The target is L antigen family member 3.

Target sequence: MATSHGSTNMQREPSVNHATGKLEFSLDVPFPSGREAAIALRSLSPDKEPRKGGITKEMTVTGNTLSVRWTAEEARILRVSVNSFMDHLSLVLETMEMFSSPFSQ

Starting nanobody, numbered sequentially along the chain: AVQLQASGGGFVQPGGSLRLSCAASGFFLKLYSMGWFRQAPGKEREFVSYISLSGSRTYYEDSVKGRFTISRDNSKNTVYLQMNSLRAEDTATYYCAARLPYGKGRSPEQYKYWGQGTQVTVSS

Here is the predicted structure of the unmutated complex.
């Protein structure tokens, strides 16, 4: 899920909050502007009732950055939620690329 | 902390091949479009190649089309530049860079994260 700084081997693991025993994972996604970040937030917003089973996902925009924070009781549920989000995020970003300034060859 | 590390440069004869790698750490590379740039001594840094987030779109500077191939491997969080049929004019320091998928992909100003570069020298 996340990589350590300076490593060429990608190992991404959720961290465990020792105070609560829950798994936590976060992602910060920079955008060219706050407008694009806010548009992404609206496009990626979950249903009012996110996944059952003790998972939470919170998204906020600060400046040009969309920040996403998960907590979950089980690693499998966390991985499913993160992977689903990453798929949707990739689609949003690719769509924005298509409309911004495609290459002329 | 986001880092890009370019590697795989070296000395090669004209007509030879090299494969450059650009390994990312501290972020999910699949969320960024990637580019390769090069700079020879006394010249401006110039665009070489670009790959979109999904890998579905690739672009090449005219002088390298048909000889260079950009690719990505999500499982290794790495982007590659396969360079075939190398020529003396390909001699340069090659830089990989990551950008948000907005704006013009030819423009270095659109790239937020840069690798340190790897030297490619093509000489007989």
């Amino acid at each position: 899920m996340a990589t350590s700084h300076g490593s060429t081997n990608m190992q991404r693991e959720p961290s465990v909050n020792h105070a609560t025993g829950k798994l936590e994972f976060s992602l910060d996604v920079p955008f060219p502007s706050g407008r694009e970040a806010a548009i992404a937030l609206r496009s990626l917003s979950p249903d009012k009732e996110p996944r059952k089973g003790g998972i939470t996902k919170e998204m906020t925009v600060t400046g040009n950055t969309l920040s996403v924070r998960w907590t979950a009781e089980e690693a499998r549920i966390l991985r499913v939620s993160v992977n689903s989000f990453m798929d949707h995020l990739s689609l949003v970003l690719e769509t924005m690329e298509m409309f911004s300034s495609p290459f002329s060859q | 902390a986001v880092q890009l590390q370019a590697s795989g440069g070296g000395f090669v004869q004209p007509g030879g091949s090299l494969r450059l790698s650009c390994a990312a750490s501290g972020f999910f590379l699949k969320l960024y479009s990637m580019g390769w740039f090069r700079q020879a001594p006394g010249k401006e840094r110039e665009f070489v190649s670009y790959i979109s987030l999904s890998g579905s779109r690739t672009y090449y500077e005219d002088s390298v089309k048909g000889r260079f191939t950009i690719s990505r491997d999500n499982s290794k969080n790495t982007v590659y530049l396969q360079m075939n049929s190398l020529r003396a004019e390909d001699t340069a320091t090659y830089y990989c860079a990551a950008r948000l998928p907005y704006g013009k992909g030819r423009s270095p100003e659109q790239y937020k994260y840069w690798g340190q570069g790897t030297q490619v020298t093509v000489s007989s």

All structures and effects on binding described here are computed, not measured, and reflect how a structure prediction model judges the interface.

Step 1 changes the binder from S to H at position 56, Y to E at position 59 and P to M at position 101. S56 hydrogen-bonds to target E94, Y59 rests on target F103, and P101 lies against target L93 and E97. The variant scores below the starting design, which remains the parent sequence. The model cannot place it with confidence, and any of the three substitutions could be responsible.

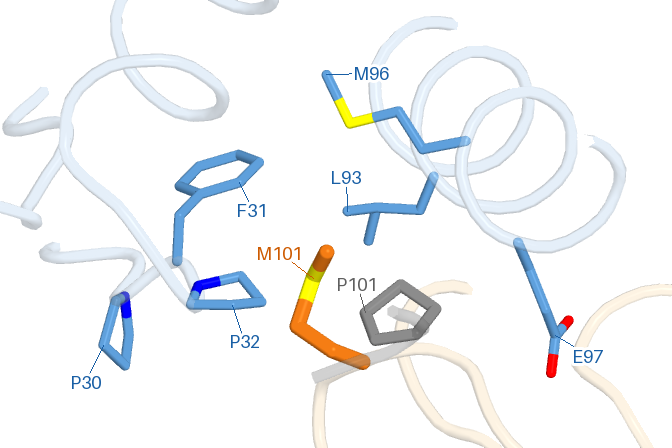
P to M at position 101, with the old side chain in gray, the new one in orange and target residues, including L93 and E97, in blue. Dashes in these pictures mark polar contacts in a single prediction; the text counts only contacts that most of the models share.

Step 2 substitutes L to I at position 31 in CDR1, where leucine touches M86, L89 and L93 on a target helix. Predicted affinity rises, and I31 becomes part of the parent sequence. Isoleucine meets the same residues, so the contacts alone do not explain the gain; its branching near the backbone may fit this hydrophobic patch more closely.

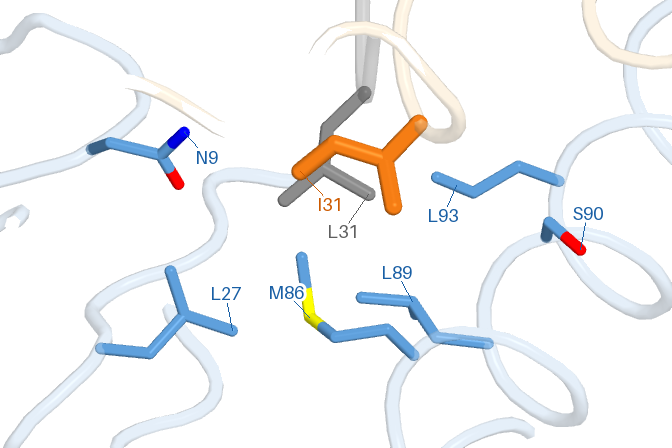
L to I at position 31, beside target M86, L89 and L93.

Step 3 alters CDR2: Y to I at position 50, S to H at position 52 and Y to L at position 59. Both tyrosines contact target F103, Y50 also hydrogen-bonds to target E97, and S52 grazes target E94 and E97. Predicted binding is weaker. The binder shifts, with H52 taking over the bond to E97 and joining L59 on F103, while I50 has no stable partner. Histidine apparently does not make up for what the tyrosines supply.

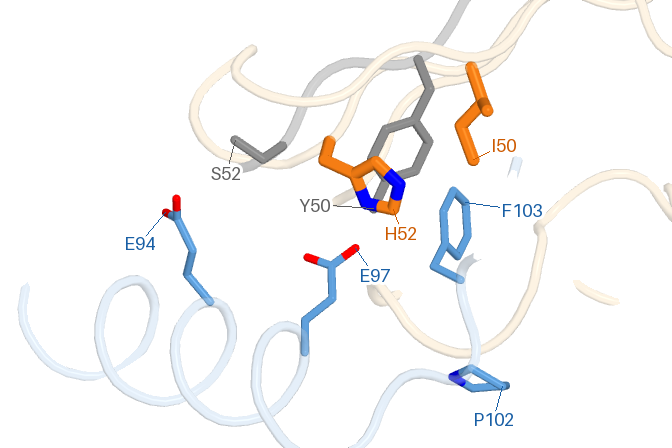
S to H at position 52 and Y to I at position 50, near target E97 and F103.

Step 4 combines K to R at position 30, S to N at position 52 and Y to V at position 102. K30 touches target M86 and forms a salt bridge with D87, and S52 makes only light contact. In CDR3, Y102 lies against target F31, P32 and L93 and hydrogen-bonds to the backbone of P30. The variant scores level with the parent sequence and is not kept. In a shifted pose, R30 retains the lysine's contacts, N52 stays peripheral, and V102 meets target P32, E36 and M96. Gains and losses may cancel.

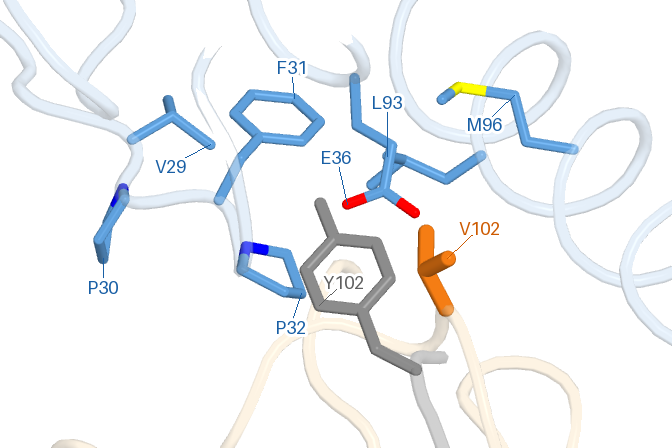
Y to V at position 102, among target F31, P32, E36 and M96.

Step 5 joins K to R at position 30 and S to N at position 52 with K to Q at position 112. K30 pairs with target D87, S52 skims the target helix, and K112 in CDR3 has no consistent contact. This is a poorer predicted binder. R30 keeps the salt bridge and Q112 brushes target P30 and F31, but the pose moves. Binder Y102 loses its bond to target P30 and its contact with L93, which may account for the decline.

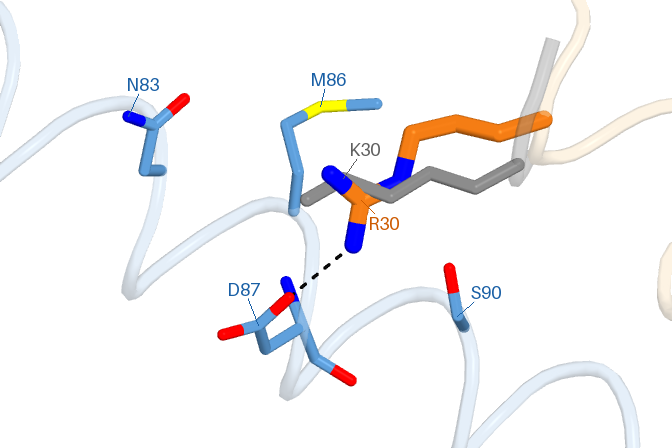
K to R at position 30, with target M86, D87 and S90.

Step 6 makes G to A at position 26, Y to F at position 50 and Y to N at position 102. G26 has no regular partner, whereas Y50 bonds to target E97 and Y102 to the backbone of target P30. Predicted affinity falls sharply, and no reliable pose emerges. Removing both hydroxyls and one ring plausibly costs hydrogen bonds and packing together, though the effects cannot be separated.

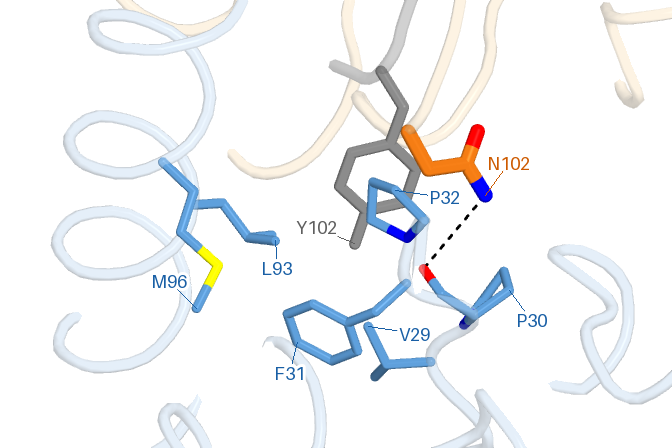
Y to N at position 102, shown with target P30, F31, P32 and L93.

Step 7 tests Y to V at position 102 alone, replacing the ring that sits against target F31, P32 and L93. By the model, the variant is less likely to bind. Valine touches target P32, E36 and M96 but cannot reproduce the tyrosine's bond to P30. With the surrounding sequence unchanged, the new contacts seem not to repay those lost.

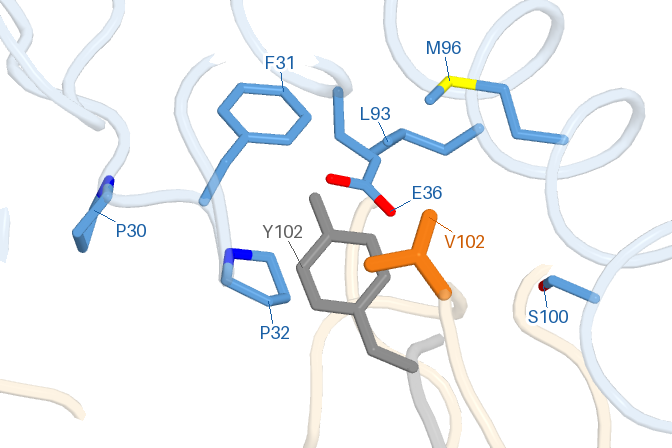
Y to V at position 102, near target P30, P32, E36 and M96.

Step 8 takes Y to V at position 102, G to S at position 103 and K to V at position 104. Y102 covers target F31 and P32, G103 grazes target S100 and P102, and K104 hydrogen-bonds to target S104. The result scores below the parent sequence. V102 meets target F31, P32, E36 and M96 in a shifted pose, but its two neighbours make only faint contact. Losing the bonds to S104, and binder K30's contact with target M86, may contribute.

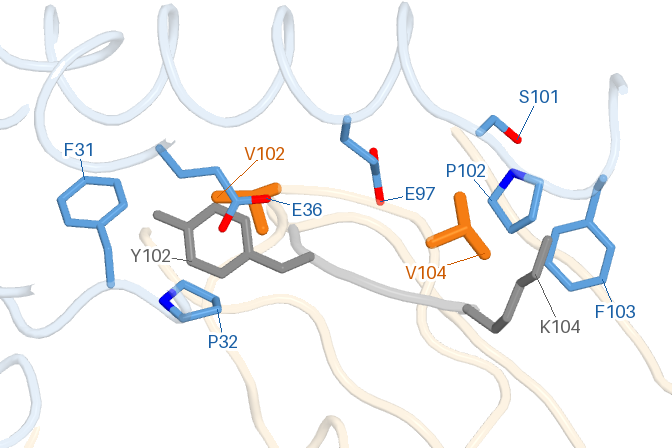
Y to V at position 102 and K to V at position 104, with target F31, P32, E36 and E97.

Step 9 introduces Y to G at position 32, S to M at position 33 and Y to G at position 50. Y32 hydrogen-bonds to target N9, S33 lies close to target E97, and Y50 engages target E97 and F103. Predicted binding is far weaker, and the model finds no convincing placement. Exchanging two rings for glycine probably removes contact surface and loosens the loops.

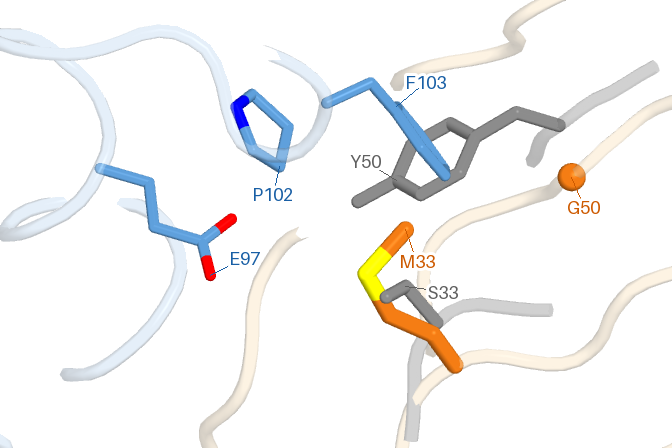
Y to G at position 50 and S to M at position 33, beside target E97, P102 and F103.

Step 10 changes L to D at position 53, S to T at position 54 and S to K at position 56. L53 leans on target S90 and L93, and both serines hydrogen-bond to target E94. The variant scores far below the parent sequence. Its pose is too uncertain to read, but aspartate would put a negative charge beside target L93 and the acidic E94, and larger side chains could disturb the serines' bonding geometry.

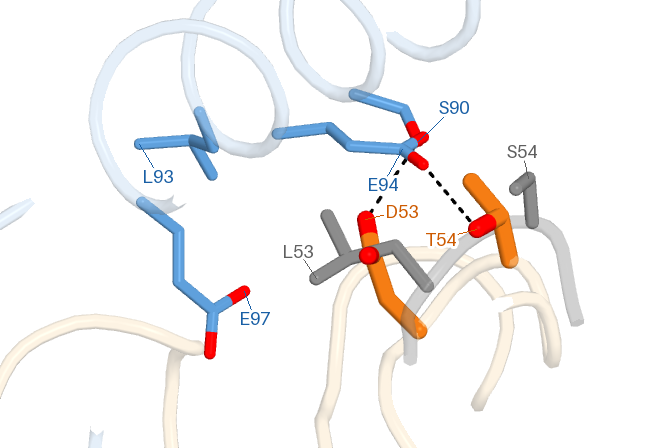
L to D at position 53 and S to T at position 54, near target S90, L93 and E94.

Step 11 substitutes Y to F at position 102, removing the hydroxyl from the residue that bonds to the backbone of target P30. Predicted affinity is essentially unchanged, and the parent sequence stays. The ring contacts target F31, P32, L93 and M96, while CDR2 gains polar contacts with target E94 and E97. The bond to P30 appears dispensable, or else these gains offset its loss.

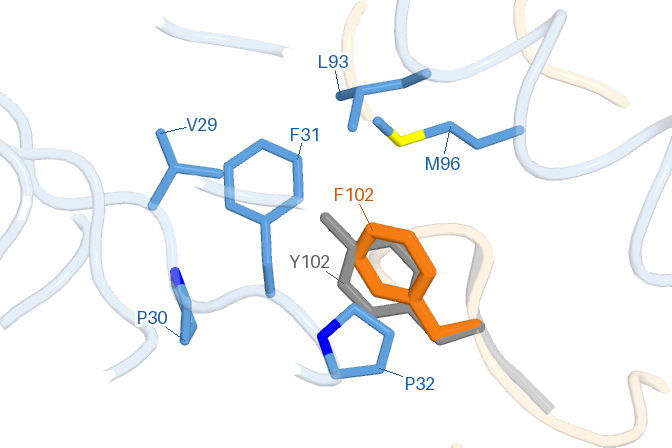
Y to F at position 102, among target F31, P32, L93 and M96.

Step 12 makes F to T at position 27, a CDR1 residue that only brushes target N9. The variant scores about the same and is not carried forward. Threonine is similarly marginal, beside target M10, suggesting that the ring adds little here.

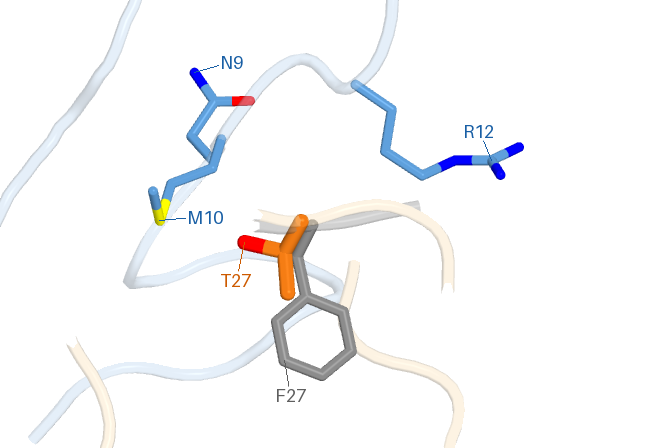
F to T at position 27, with target N9, M10 and R12.

Step 13 changes R to L at position 106 in CDR3, where arginine lies against target F103. Predicted affinity falls. Leucine keeps that contact and adds target P102, so the contacts offer no clear explanation.

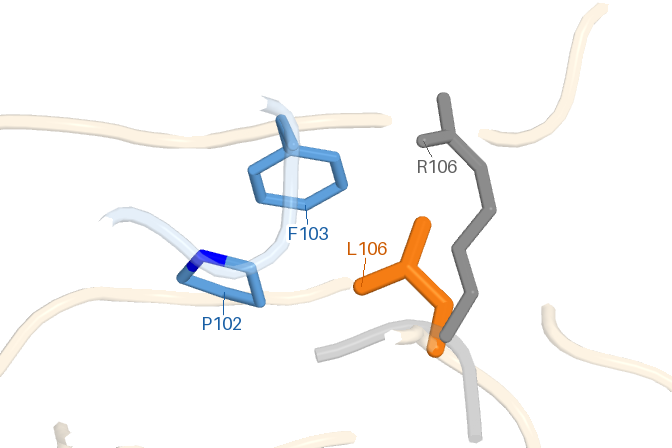
R to L at position 106, beside target P102 and F103.

Step 14 combines K to R at position 30, L to F at position 100 and G to N at position 105. K30 engages target M86 and D87, L100 touches target P30, and G105 shares a backbone hydrogen bond with target P102. The model rates this variant less likely to bind. R30 and F100 keep the same partners in a shifted pose, while N105 gives up the backbone bond and touches target Q105. Glycine may permit a loop shape that asparagine disfavors, although that substitution is not tested alone.

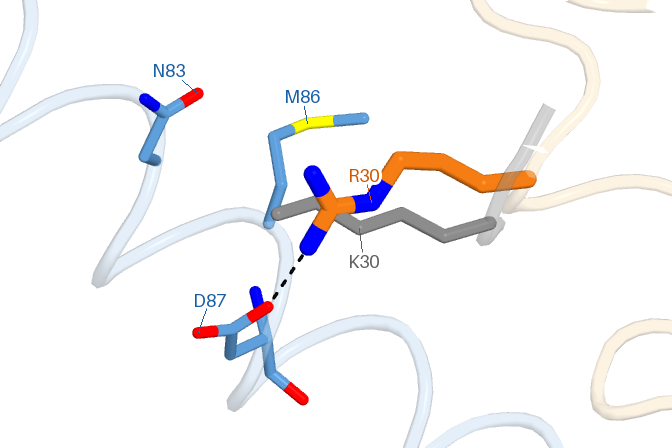
K to R at position 30, near target N83, M86 and D87.

Step 15 tests Y to L at position 59 alone, where the ring rests on target F103. Predicted binding is comparable, and the parent sequence keeps its tyrosine. Leucine also reaches F103, so an aliphatic side chain seems sufficient. This points toward positions 50 and 52 as the likelier source of the decline in step 3.

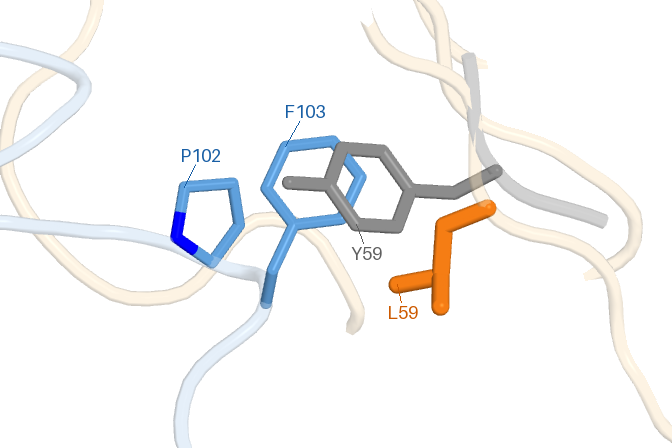
Y to L at position 59, with target P102 and F103.

Step 16 makes K to R at position 30, Y to V at position 102 and G to A at position 103. K30 contacts target M86 and D87, Y102 contacts target P30, F31, P32 and L93, and G103 skims target S100 and P102. Predicted affinity rises sharply, and all three substitutions enter the parent sequence.

The binder settles into a new pose in which R30 adds a hydrogen bond to target S90. V102 lies against target F31, E36, M96 and E97 and bonds to E97 through its backbone, while A103 makes only light contact. Elsewhere, binder I31 reaches target V29, binder N77 bonds to target Q11, and binder R99 meets target P102. Valine alone scores lower, and with R30 and N52 it is neutral, so the gain probably depends on the combination. Alanine may steady a loop shape that suits valine, but no variant isolates it.

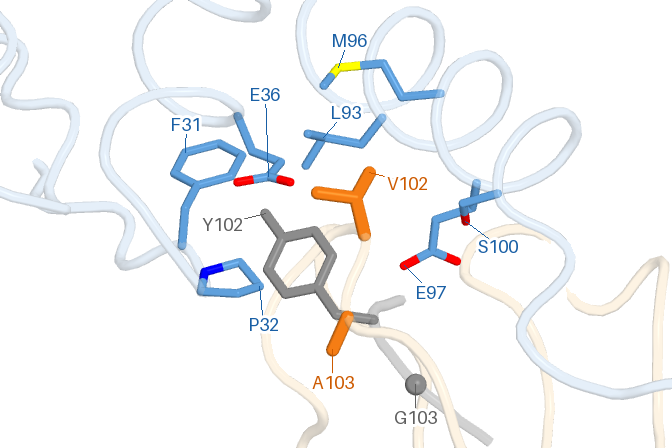
Y to V at position 102 and G to A at position 103, among target F31, E36, M96, E97 and S100.

Step 17 substitutes S to N at position 52, where serine grazes target E94. The variant scores on a par with the new parent sequence and is not adopted. Asparagine touches E94 just as lightly, consistent with a minor role for either side chain.

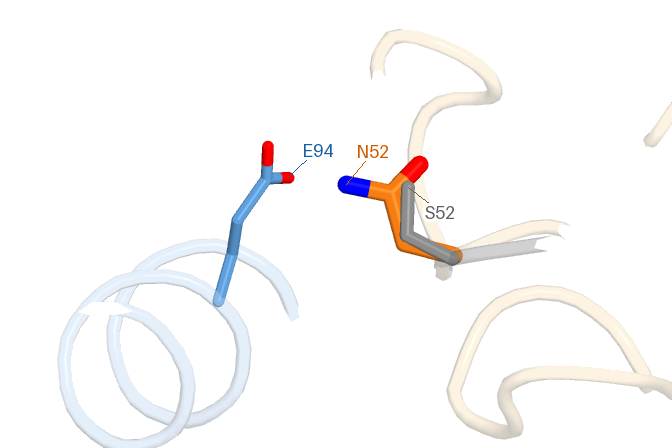
S to N at position 52, beside target E94.

Step 18 changes L to Q at position 100, K to R at position 104 and R to Y at position 106. L100 spans target P30, F31 and P32, K104 touches target S100, and R106 touches target F103. The result is a poorer predicted binder. Q100 bonds to the backbone of target F31 but leaves P30, R104 makes only glancing contact, and Y106 stays on F103. Binder V102 also stops packing against target E97, so looser packing may outweigh the new polar contacts.

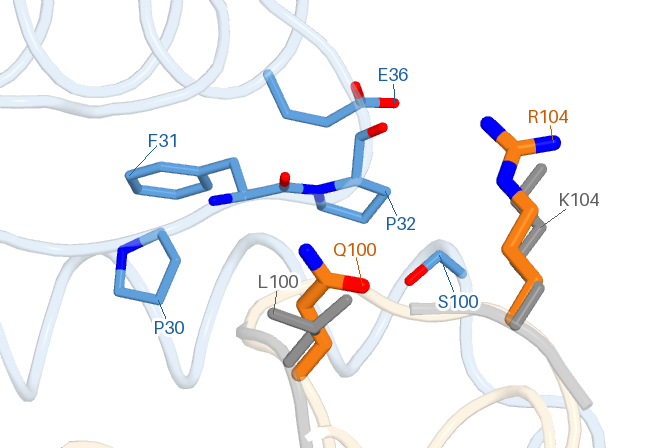
L to Q at position 100 and K to R at position 104, with target P30, F31, P32 and S100.

Step 19 introduces F to W at position 28, K to N at position 104 and R to I at position 106. F28 sits among target M10, Q11, F25, L27 and M86, while K104 and R106 touch target S100 and F103 respectively. Predicted binding is much weaker. W28 contacts only target V82 and M86, N104 makes faint contact, and I106 remains on F103. The hydrogen bonds from binder N77 and V102 also disappear. Tryptophan may be too large for the phenylalanine's site, though the CDR3 substitutions could share responsibility.

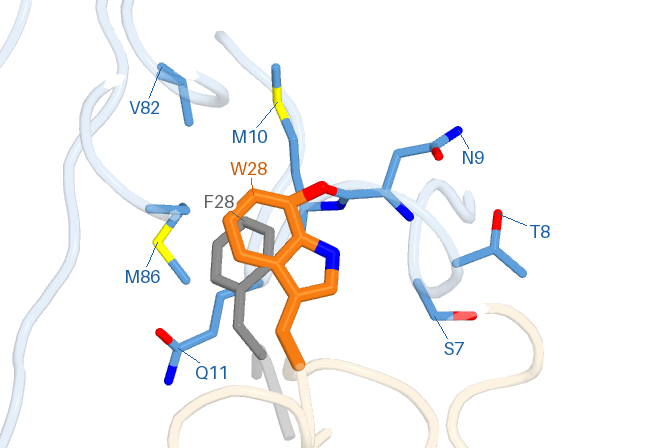
F to W at position 28, near target M10, Q11, V82 and M86.

The best design overall comes from step 16. It carries K to R at position 30, L to I at position 31, Y to V at position 102 and G to A at position 103. It scores far above the starting design, and the model is moderately confident of its interface.

Final sequence: AVQLQASGGGFVQPGGSLRLSCAASGFFLRIYSMGWFRQAPGKEREFVSYISLSGSRTYYEDSVKGRFTISRDNSKNTVYLQMNSLRAEDTATYYCAARLPVAKGRSPEQYKYWGQGTQVTVSS

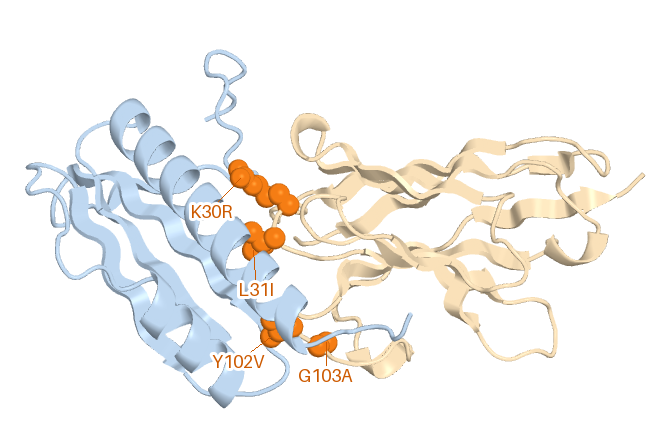
The whole final complex, with the target in pale blue, the binder in pale orange and side chains that differ from the start as orange spheres.

The predictions favor a binder that covers the hydrophobic face of the target helix at M86, L89 and L93 and offers polar partners to its acidic residues. In CDR1, that means phenylalanine at 28, isoleucine at 31 and a positive side chain at 30 to pair with target D87. In CDR2, they favor a hydrophobic leucine at 53 and small hydrogen-bond donors at 54 and 56 for target E94. Binder F47, Y50, Y59 and R106 gather around target F103, with leucine tolerated at 59 but disfavored at 106. In CDR3, nonpolar L100, P101 and V102 cover the region around target F31, though valine outscores tyrosine only when accompanied by both R30 and A103.

Threonine at binder position 27 and asparagine at 52 make little predicted difference. The model disfavors variants that replace Y50, put charges at 53 and 56, enlarge F28, or replace L100 or G105. Each of those warnings comes from substitutions made in groups, so the blame on any single position remains an inference.